# Fitting a nanobody to the edge of a baseplate plug protein

How do you grip a surface where oily side chains, exposed backbone and charged groups lie side by side? Each asks for different chemistry, and burying a polar group without a partner can cost more than the extra packing earns. That is the problem posed by our target, a cyanophage baseplate Pam3 plug gp18 domain-containing protein from Sutterella.

The target sequence, possibly a single domain of the protein: MIRIPLQTLPNQEFSIVLDGQNCVINLRQMGGFLYLTLTADEVKICDSHVCRTMSPIPVWNTPDFAGRLFFLDSGGKSASPQYDALGDRFTLNYATEEEWRALTA

The starting nanobody: QVQLVESGGGLVQAGGSLRLSCGASGTDFELDSMGWYRQASGKQRELVASIFDNGLPIYADSVKGRFTISRDNAKNTVYLQMNSLKPEDTAVYYCKASAVVSRKLYEYWGQGTQVTVSS

A model of the two together, with the target as the first chain:
Amino acid sequence: MIRIPLQTLPNQEFSIVLDGQNCVINLRQMGGFLYLTLTADEVKICDSHVCRTMSPIPVWNTPDFAGRLFFLDSGGKSASPQYDALGDRFTLNYATEEEWRALTA
Amino acid sequence: QVQLVESGGGLVQAGGSLRLSCGASGTDFELDSMGWYRQASGKQRELVASIFDNGLPIYADSVKGRFTISRDNAKNTVYLQMNSLKPEDTAVYYCKASAVVSRKLYEYWGQGTQVTVSS
């Protein structure tokens, strides 16, 4: 498992290499919700997924992505991620499928 | 170069306890997670336990309630307390650490320590 560094911004997009895959992550705040779009090796894994604490991204296991993204609330409230506390209170994390199953078992 | 050094393996009777340690050196960046995998003879390497730098632990089902993972961030050291050991826990135990550096995931592995549980 690793933490993906985020900026405290309402909109951001960046590339990251996860388990040998070239990923593009887009985060966009729209009103009260944060949306995530993930592309892995030029395959769109999800488009405008509504971010929730401990909600897996993608929702279902796929051969096109090696693991899962998920948000944690370090404040312990299981609140929905908001742009103004990204990278501090709200962290985006990556787990392999095995790690994700162990986390949620 | 990041180096992981395991210690604490050995031979123990069933029902006994061992404590594994793994120290990380050669890093000027934070390790996001540290943990333990094991490989029994003729089997694939499997997750045992892992812990984030914020203290969030995960455990394989086969070790829940018997094993406890902990971490000292100041020392870059992870510990695995193994209680109520069974012959099925016999394996080489590998330390793993993970980090993101310059937008790339890196994984580091120790050389492994043998744990043998006799009946």

Every structure and binding outcome here is computed, with nothing measured. Residues are numbered sequentially along each chain, without an antibody numbering scheme. Mutations are always in the binder, and each variant is built on and compared with the incumbent, the best design so far.

The nanobody's CDR1 and CDR2 loops start out around the target's N-terminus, CDR3 runs along a target strand at V17, and CDR2 and the framework meet the target's C-terminal helix.

## R103M

R103 in CDR3 rests on target F14 and I16 and hydrogen-bonds to the backbone of target P5 and V17. With R103M, the binder is predicted to hold more tightly, and this becomes the incumbent.

Methionine packs against target P5, F14 and I16, while binder V100 also reaches P5. The arginine's hydrogen bonds go, as does a salt bridge from binder K96 to target E99. An uncharged chain probably suits this oily patch well enough to cover those losses.

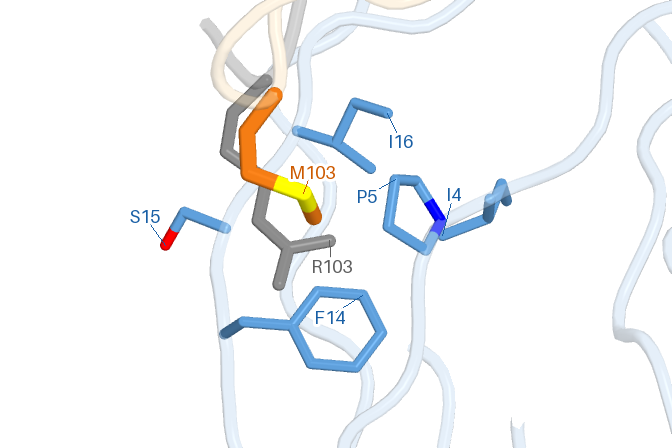
R103M beside target P5, F14 and I16, with the old side chain gray, the new one orange and target residues blue. Dashes in these pictures mark polar contacts in a single prediction; the discussion ignores those that don't recur across predictions.

## S33V/E107H

S33 hydrogen-bonds to the backbone of target M1, while E107 has no steady partner. Following S33V/E107H, predicted binding is reduced.

H107 bonds to target D19, but V33 merely packs on target I2, and binder L47 loses target E98. Removing the serine hydroxyl may leave the target's backbone unsatisfied.

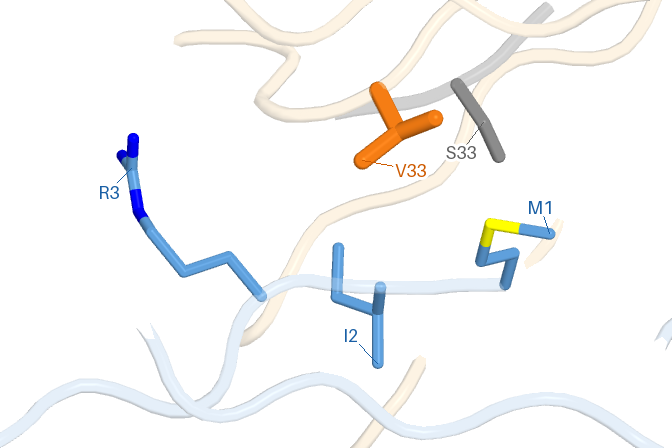
S33V near target M1, I2 and R3.

## D32V/F52Q/D53L/V100P

D32 and D53 engage target R3 through its backbone and charge, respectively. F52 covers target M1, I2, L72 and N93, and V100 touches target I2 and P5. These mutations seem to hurt predicted binding badly.

No reliable pose emerges, so contacts cannot explain the result. Stripping both acids from around an arginine is one plausible cost.

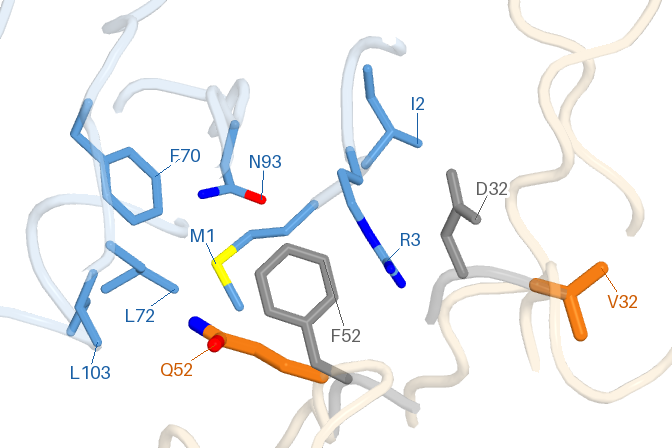
F52Q and D32V near target M1, I2 and R3, with the variant laid onto the earlier pose.

## F52I/V100W

Here the changes fall on F52 and V100, which flank target I2. The computed call for F52I/V100W: binding is sharply down.

I52 keeps only target M1 and I2. W100 spreads over target I2, I4, P5 and I16 and bonds to the R3 backbone. The bulky ring or branched isoleucine may fit awkwardly, but the contacts don't settle it.

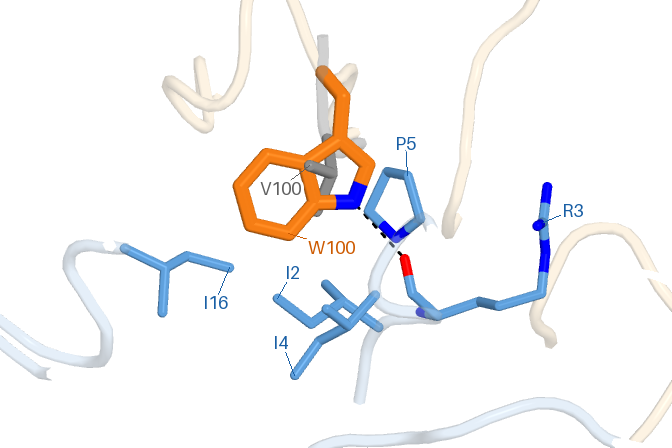
V100W among target I2, R3, I4, P5 and I16.

## D32N/F52Y/I58T/Y59I

D32 and F52 sit by the target's N-terminus. I58 packs on target M1, E99, A102 and L103, and Y59 grazes target A102. In a word, the prediction is worse.

N32 keeps its backbone bond, and Y52 adds hydrogen bonds to target I2 and N93. However, T58 retains only target M1, and binder L47 loses target E98. A shrunken hold on the helix may outweigh the polar gains.

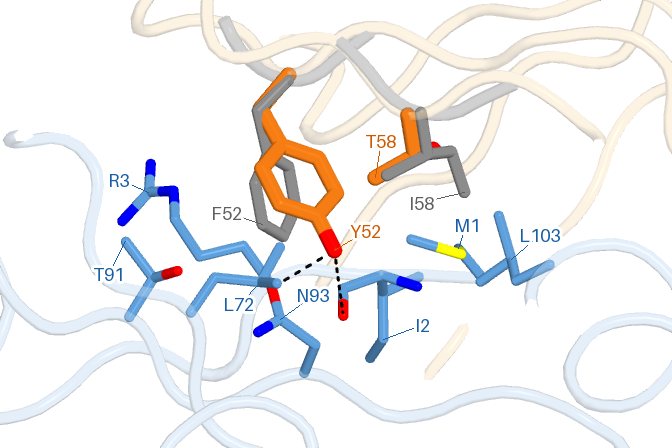
F52Y and I58T near target M1, N93 and L103, with the old binder laid onto the new pose.

## S33T/F52W

S33 and F52 both contact target M1. With S33T/F52W, the binder is predicted to hold more loosely.

T33 preserves the hydrogen bond, while W52 trades target I2 for F70. Perhaps the larger ring cannot settle against I2, though threonine could share the blame.

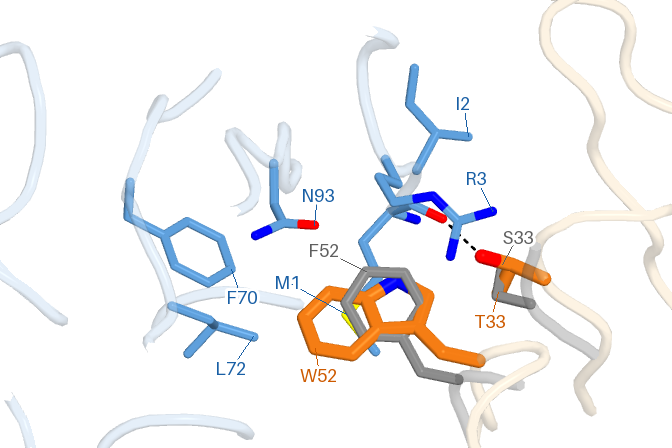
F52W and S33T near target M1, I2, F70 and L72.

## N54Y/S98F

N54 only brushes target L72, and S98 brushes target M1 and I2. Following N54Y/S98F, modelled binding is reduced.

Y54 packs on target R3 and L72 and bonds to N93, while F98 meets target I2. Yet binder F52 loses L72 and V100 loses I2, suggesting that the new rings displace existing packing.

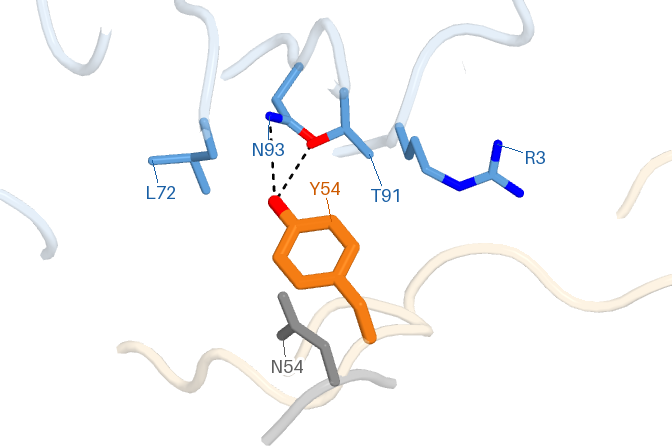
N54Y near target R3, L72 and N93.

## F52M/E107N

F52 spans target M1, I2, L72 and N93, and E107 still lacks a steady partner. F52M/E107N seems to help predicted binding greatly, and it becomes the incumbent.

M52 keeps just target M1 and I2, and N107 hydrogen-bonds to target D19. Binder M103 and L105 now pair backbone to backbone with target V17, and K104 packs on it, although D32 loses its bond to target R3. Removing an acid near D19 may let CDR3 settle, and flexible methionine may ease the fit. Their shares cannot be separated.

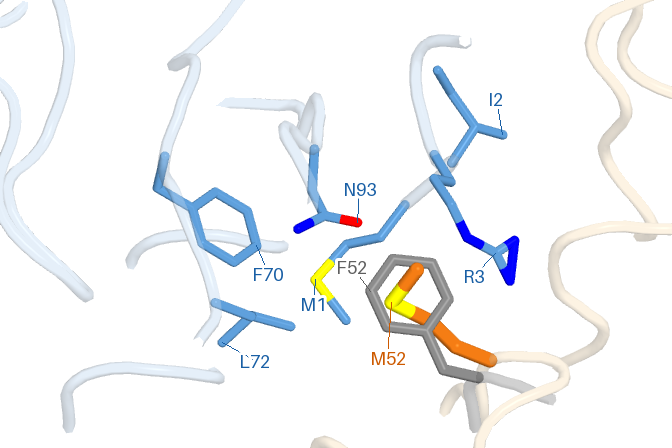
F52M near target M1, I2, L72 and N93.

## K104P

K104 lies against target V17, between the binder residues that pair with that strand. The computed call for K104P: binding is far down.

Proline hardly reaches V17. Its ring restricts the backbone, probably straining the shape that strand pairing needs.

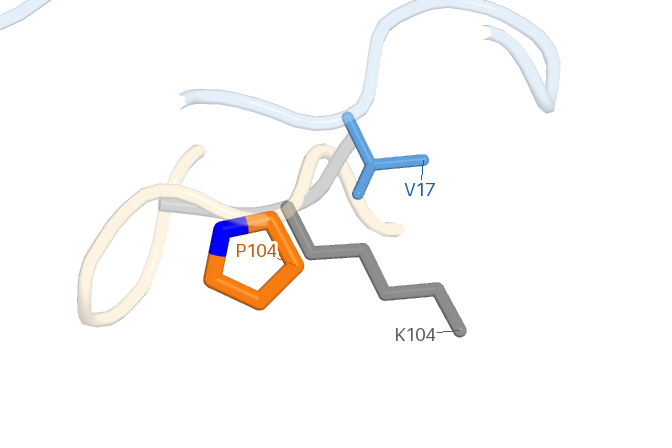
K104P beside target V17.

## D32V/S33Q/D53H/L56M

D32 touches target I2, S33 bonds to target M1, D53 pairs with target R3, and L56 rests on target L103. The prediction, in brief, is much worse.

V32 keeps I2, and Q33 keeps its bond while adding one to target E99. H53 loses the salt bridge, M56 shifts to M1, and binder M52 and V100 lose packing on I2 and P5, respectively. The longer glutamine may disturb the N-terminal fit, but no mutation is isolated.

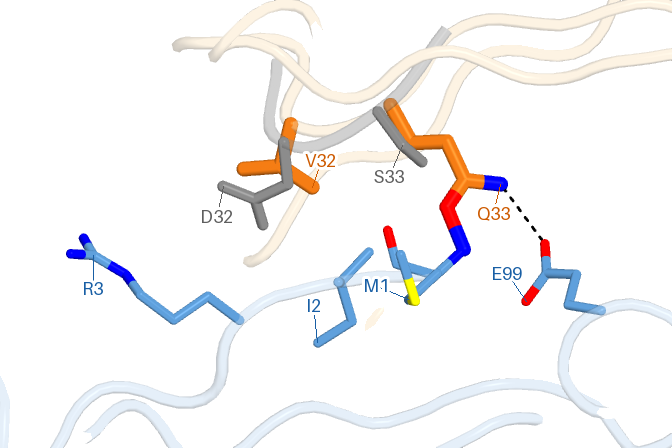
S33Q and D32V near target M1, I2, R3 and E99.

## A99S/M103Y

Binder A99 grazes target I2, and M103 covers target P5, F14 and I16. With A99S/M103Y, the binder is predicted to hold more loosely.

S99 finds no steady partner. Y103 keeps F14, I16 and the strand pairing but misses P5. That lost packing may matter, though either mutation could be responsible.

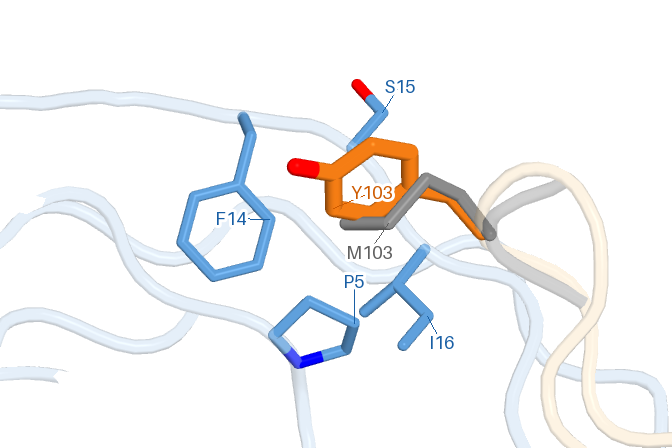
M103Y near target P5, F14 and I16.

## D53L/S98N

D53 forms the salt bridge to target R3, while S98 lightly touches target I2. Following D53L/S98N, predicted binding is essentially unaltered, so the incumbent stays.

The bridge disappears, but N98 bonds to the target M1 backbone and packs on I2, and binder D32 regains the R3 backbone. Either the bridge is worth little or these gains offset it.

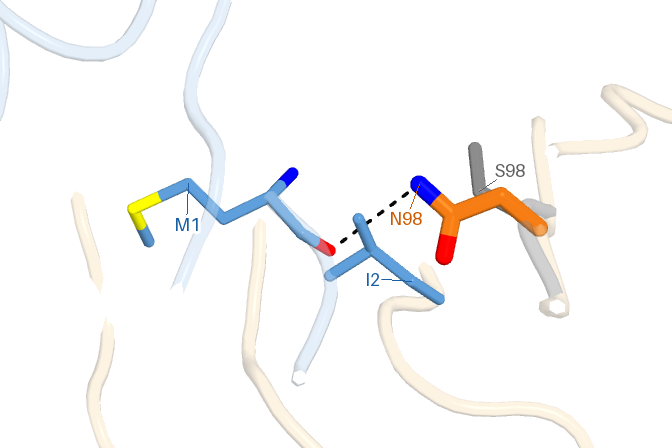
S98N beside target M1 and I2.

## D32E/S33Q/I58N/S98R

D32, S33 and S98 sit around target M1 and I2, while I58 links M1 to the target's helix. These mutations seem to hurt predicted binding severely.

The complex has no trustworthy pose. Longer polar chains may crowd the N-terminus, and asparagine replaces an oily contact, but both explanations are conjecture.

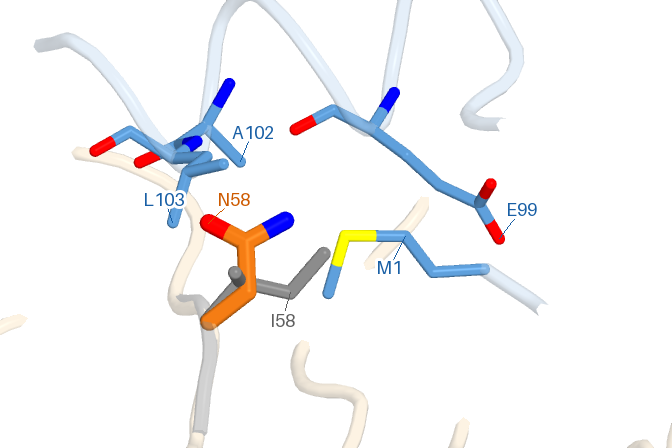
I58N near target M1, E99, A102 and L103, with the variant laid onto the earlier pose.

## V101L/M103Y/K104R/L105Q

V101 has no steady contact. M103 and K104 lie along the target strand, and L105 packs on target I2, L18 and Y94. The computed call: binding is about flat, and the incumbent stays.

L101 remains free, Y103 reaches target P5 this time, and R104 keeps target V17. Q105 gives up L18 but hydrogen-bonds to target D19. With strand pairing intact, polar gains may balance lost packing.

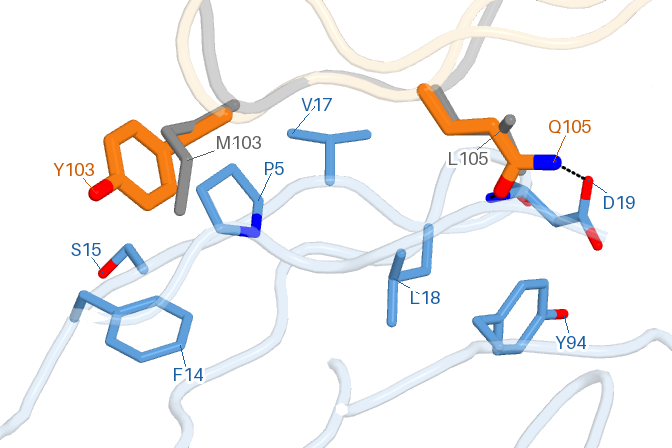
L105Q and M103Y near target P5, F14, V17, L18, D19 and Y94.

## L31F/M103Y/K104R/Y106R

L31 and Y106 make no lasting contact, while M103 covers the target's F14 patch and K104 touches target V17. In a word, the prediction is neutral, leaving the incumbent in place.

F31 and R106 stay unengaged, and Y103 and R104 reproduce the old contacts. Tyrosine thus appears tolerable at 103 when the packing survives.

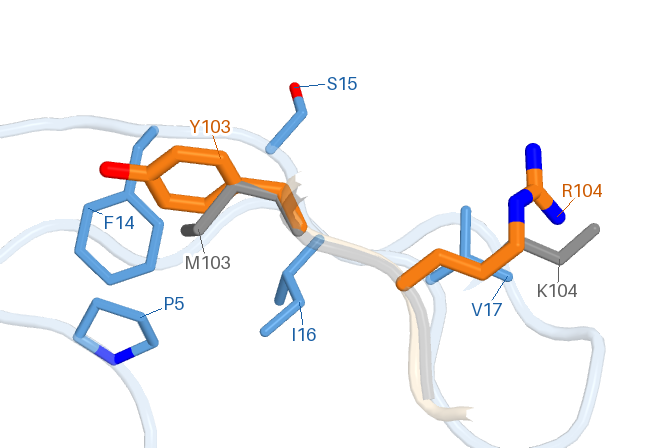
M103Y and K104R near target P5, F14, I16 and V17.

## N54G/Y59V/K104R/L105M

N54 and Y59 skim target L72 and A102, respectively. K104 rests on target V17, and L105 on target I2, L18 and Y94. With these mutations, the binder is predicted to hold more tightly, and it becomes the incumbent.

G54 has no steady contact, V59 still skims A102, and R104 keeps V17. M105 retains leucine's partners and adds target D19, while binder D32 bonds to the R3 backbone and S33 packs on M1. Methionine's reach or glycine's freedom may help. K104R also appeared in neutral variants, so it earns no separate credit.

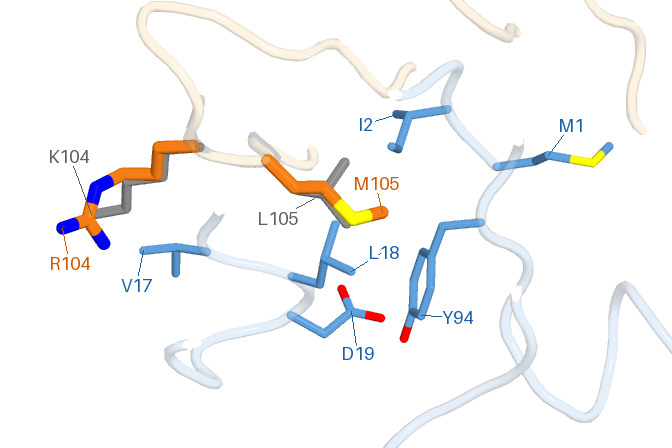
L105M and K104R near target I2, V17, L18, D19 and Y94.

## A99L

Binder A99 makes only glancing contact with target I2. Following A99L, predicted binding is about unaltered, and the incumbent stays.

Leucine touches I2 just as lightly, so its extra bulk apparently finds nothing to fill.

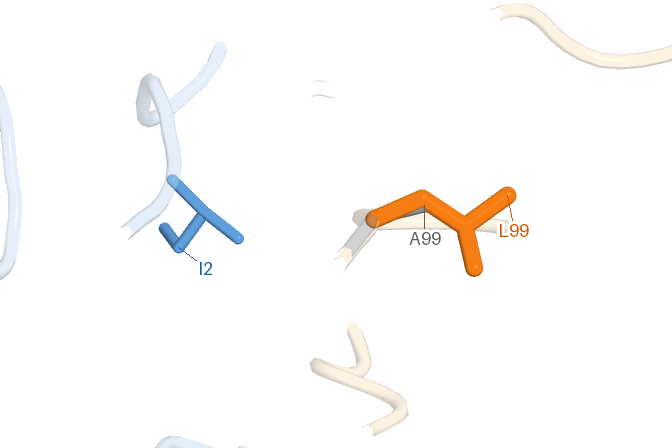
A99L beside target I2.

## What this target wants

The best design carries F52M/N54G/Y59V/R103M/K104R/L105M/E107N. It has a confidently modelled interface and is predicted to bind far better than the start.

Its sequence: QVQLVESGGGLVQAGGSLRLSCGASGTDFELDSMGWYRQASGKQRELVASIMDGGLPIVADSVKGRFTISRDNAKNTVYLQMNSLKPEDTAVYYCKASAVVSMRMYNYWGQGTQVTVSS

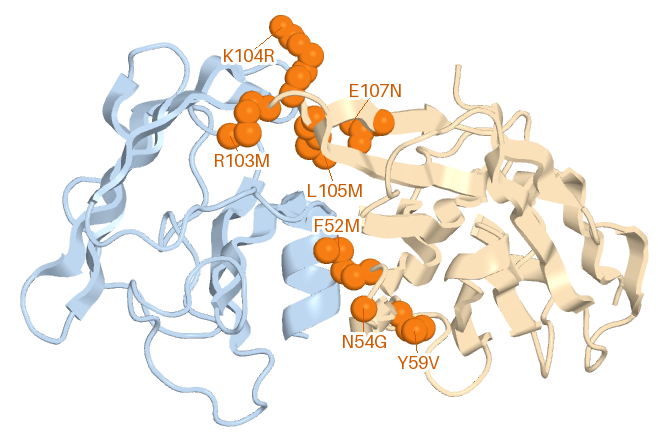
The final complex, with the target pale blue, the binder pale orange and side chains that differ from the start as orange spheres.

Along the target strand, the predictions favor CDR3 backbone pairing with V17. They support an uncharged packing residue at binder 103, lysine or arginine at 104, and a long chain such as methionine at 105. Neutral N107 supplies a partner for target D19, though its effect was never isolated.

Around target M1 and I2, the favored arrangement is flexible M52 and compact V100, with binder S33 and D32 bonding to exposed backbone. D53 pairs with target R3 but appears replaceable. On the target's helix, binder L47, L56 and I58 provide hydrophobic cover.

The predictions argue against proline at binder 104. More tentatively, since the mutations came in groups, they discourage large rings at 52, 98 and 100, replacing S33, and polar residues at 58. Extra contacts often accompany weaker predicted binding here, so preserving the existing fit appears to matter more than adding bulk.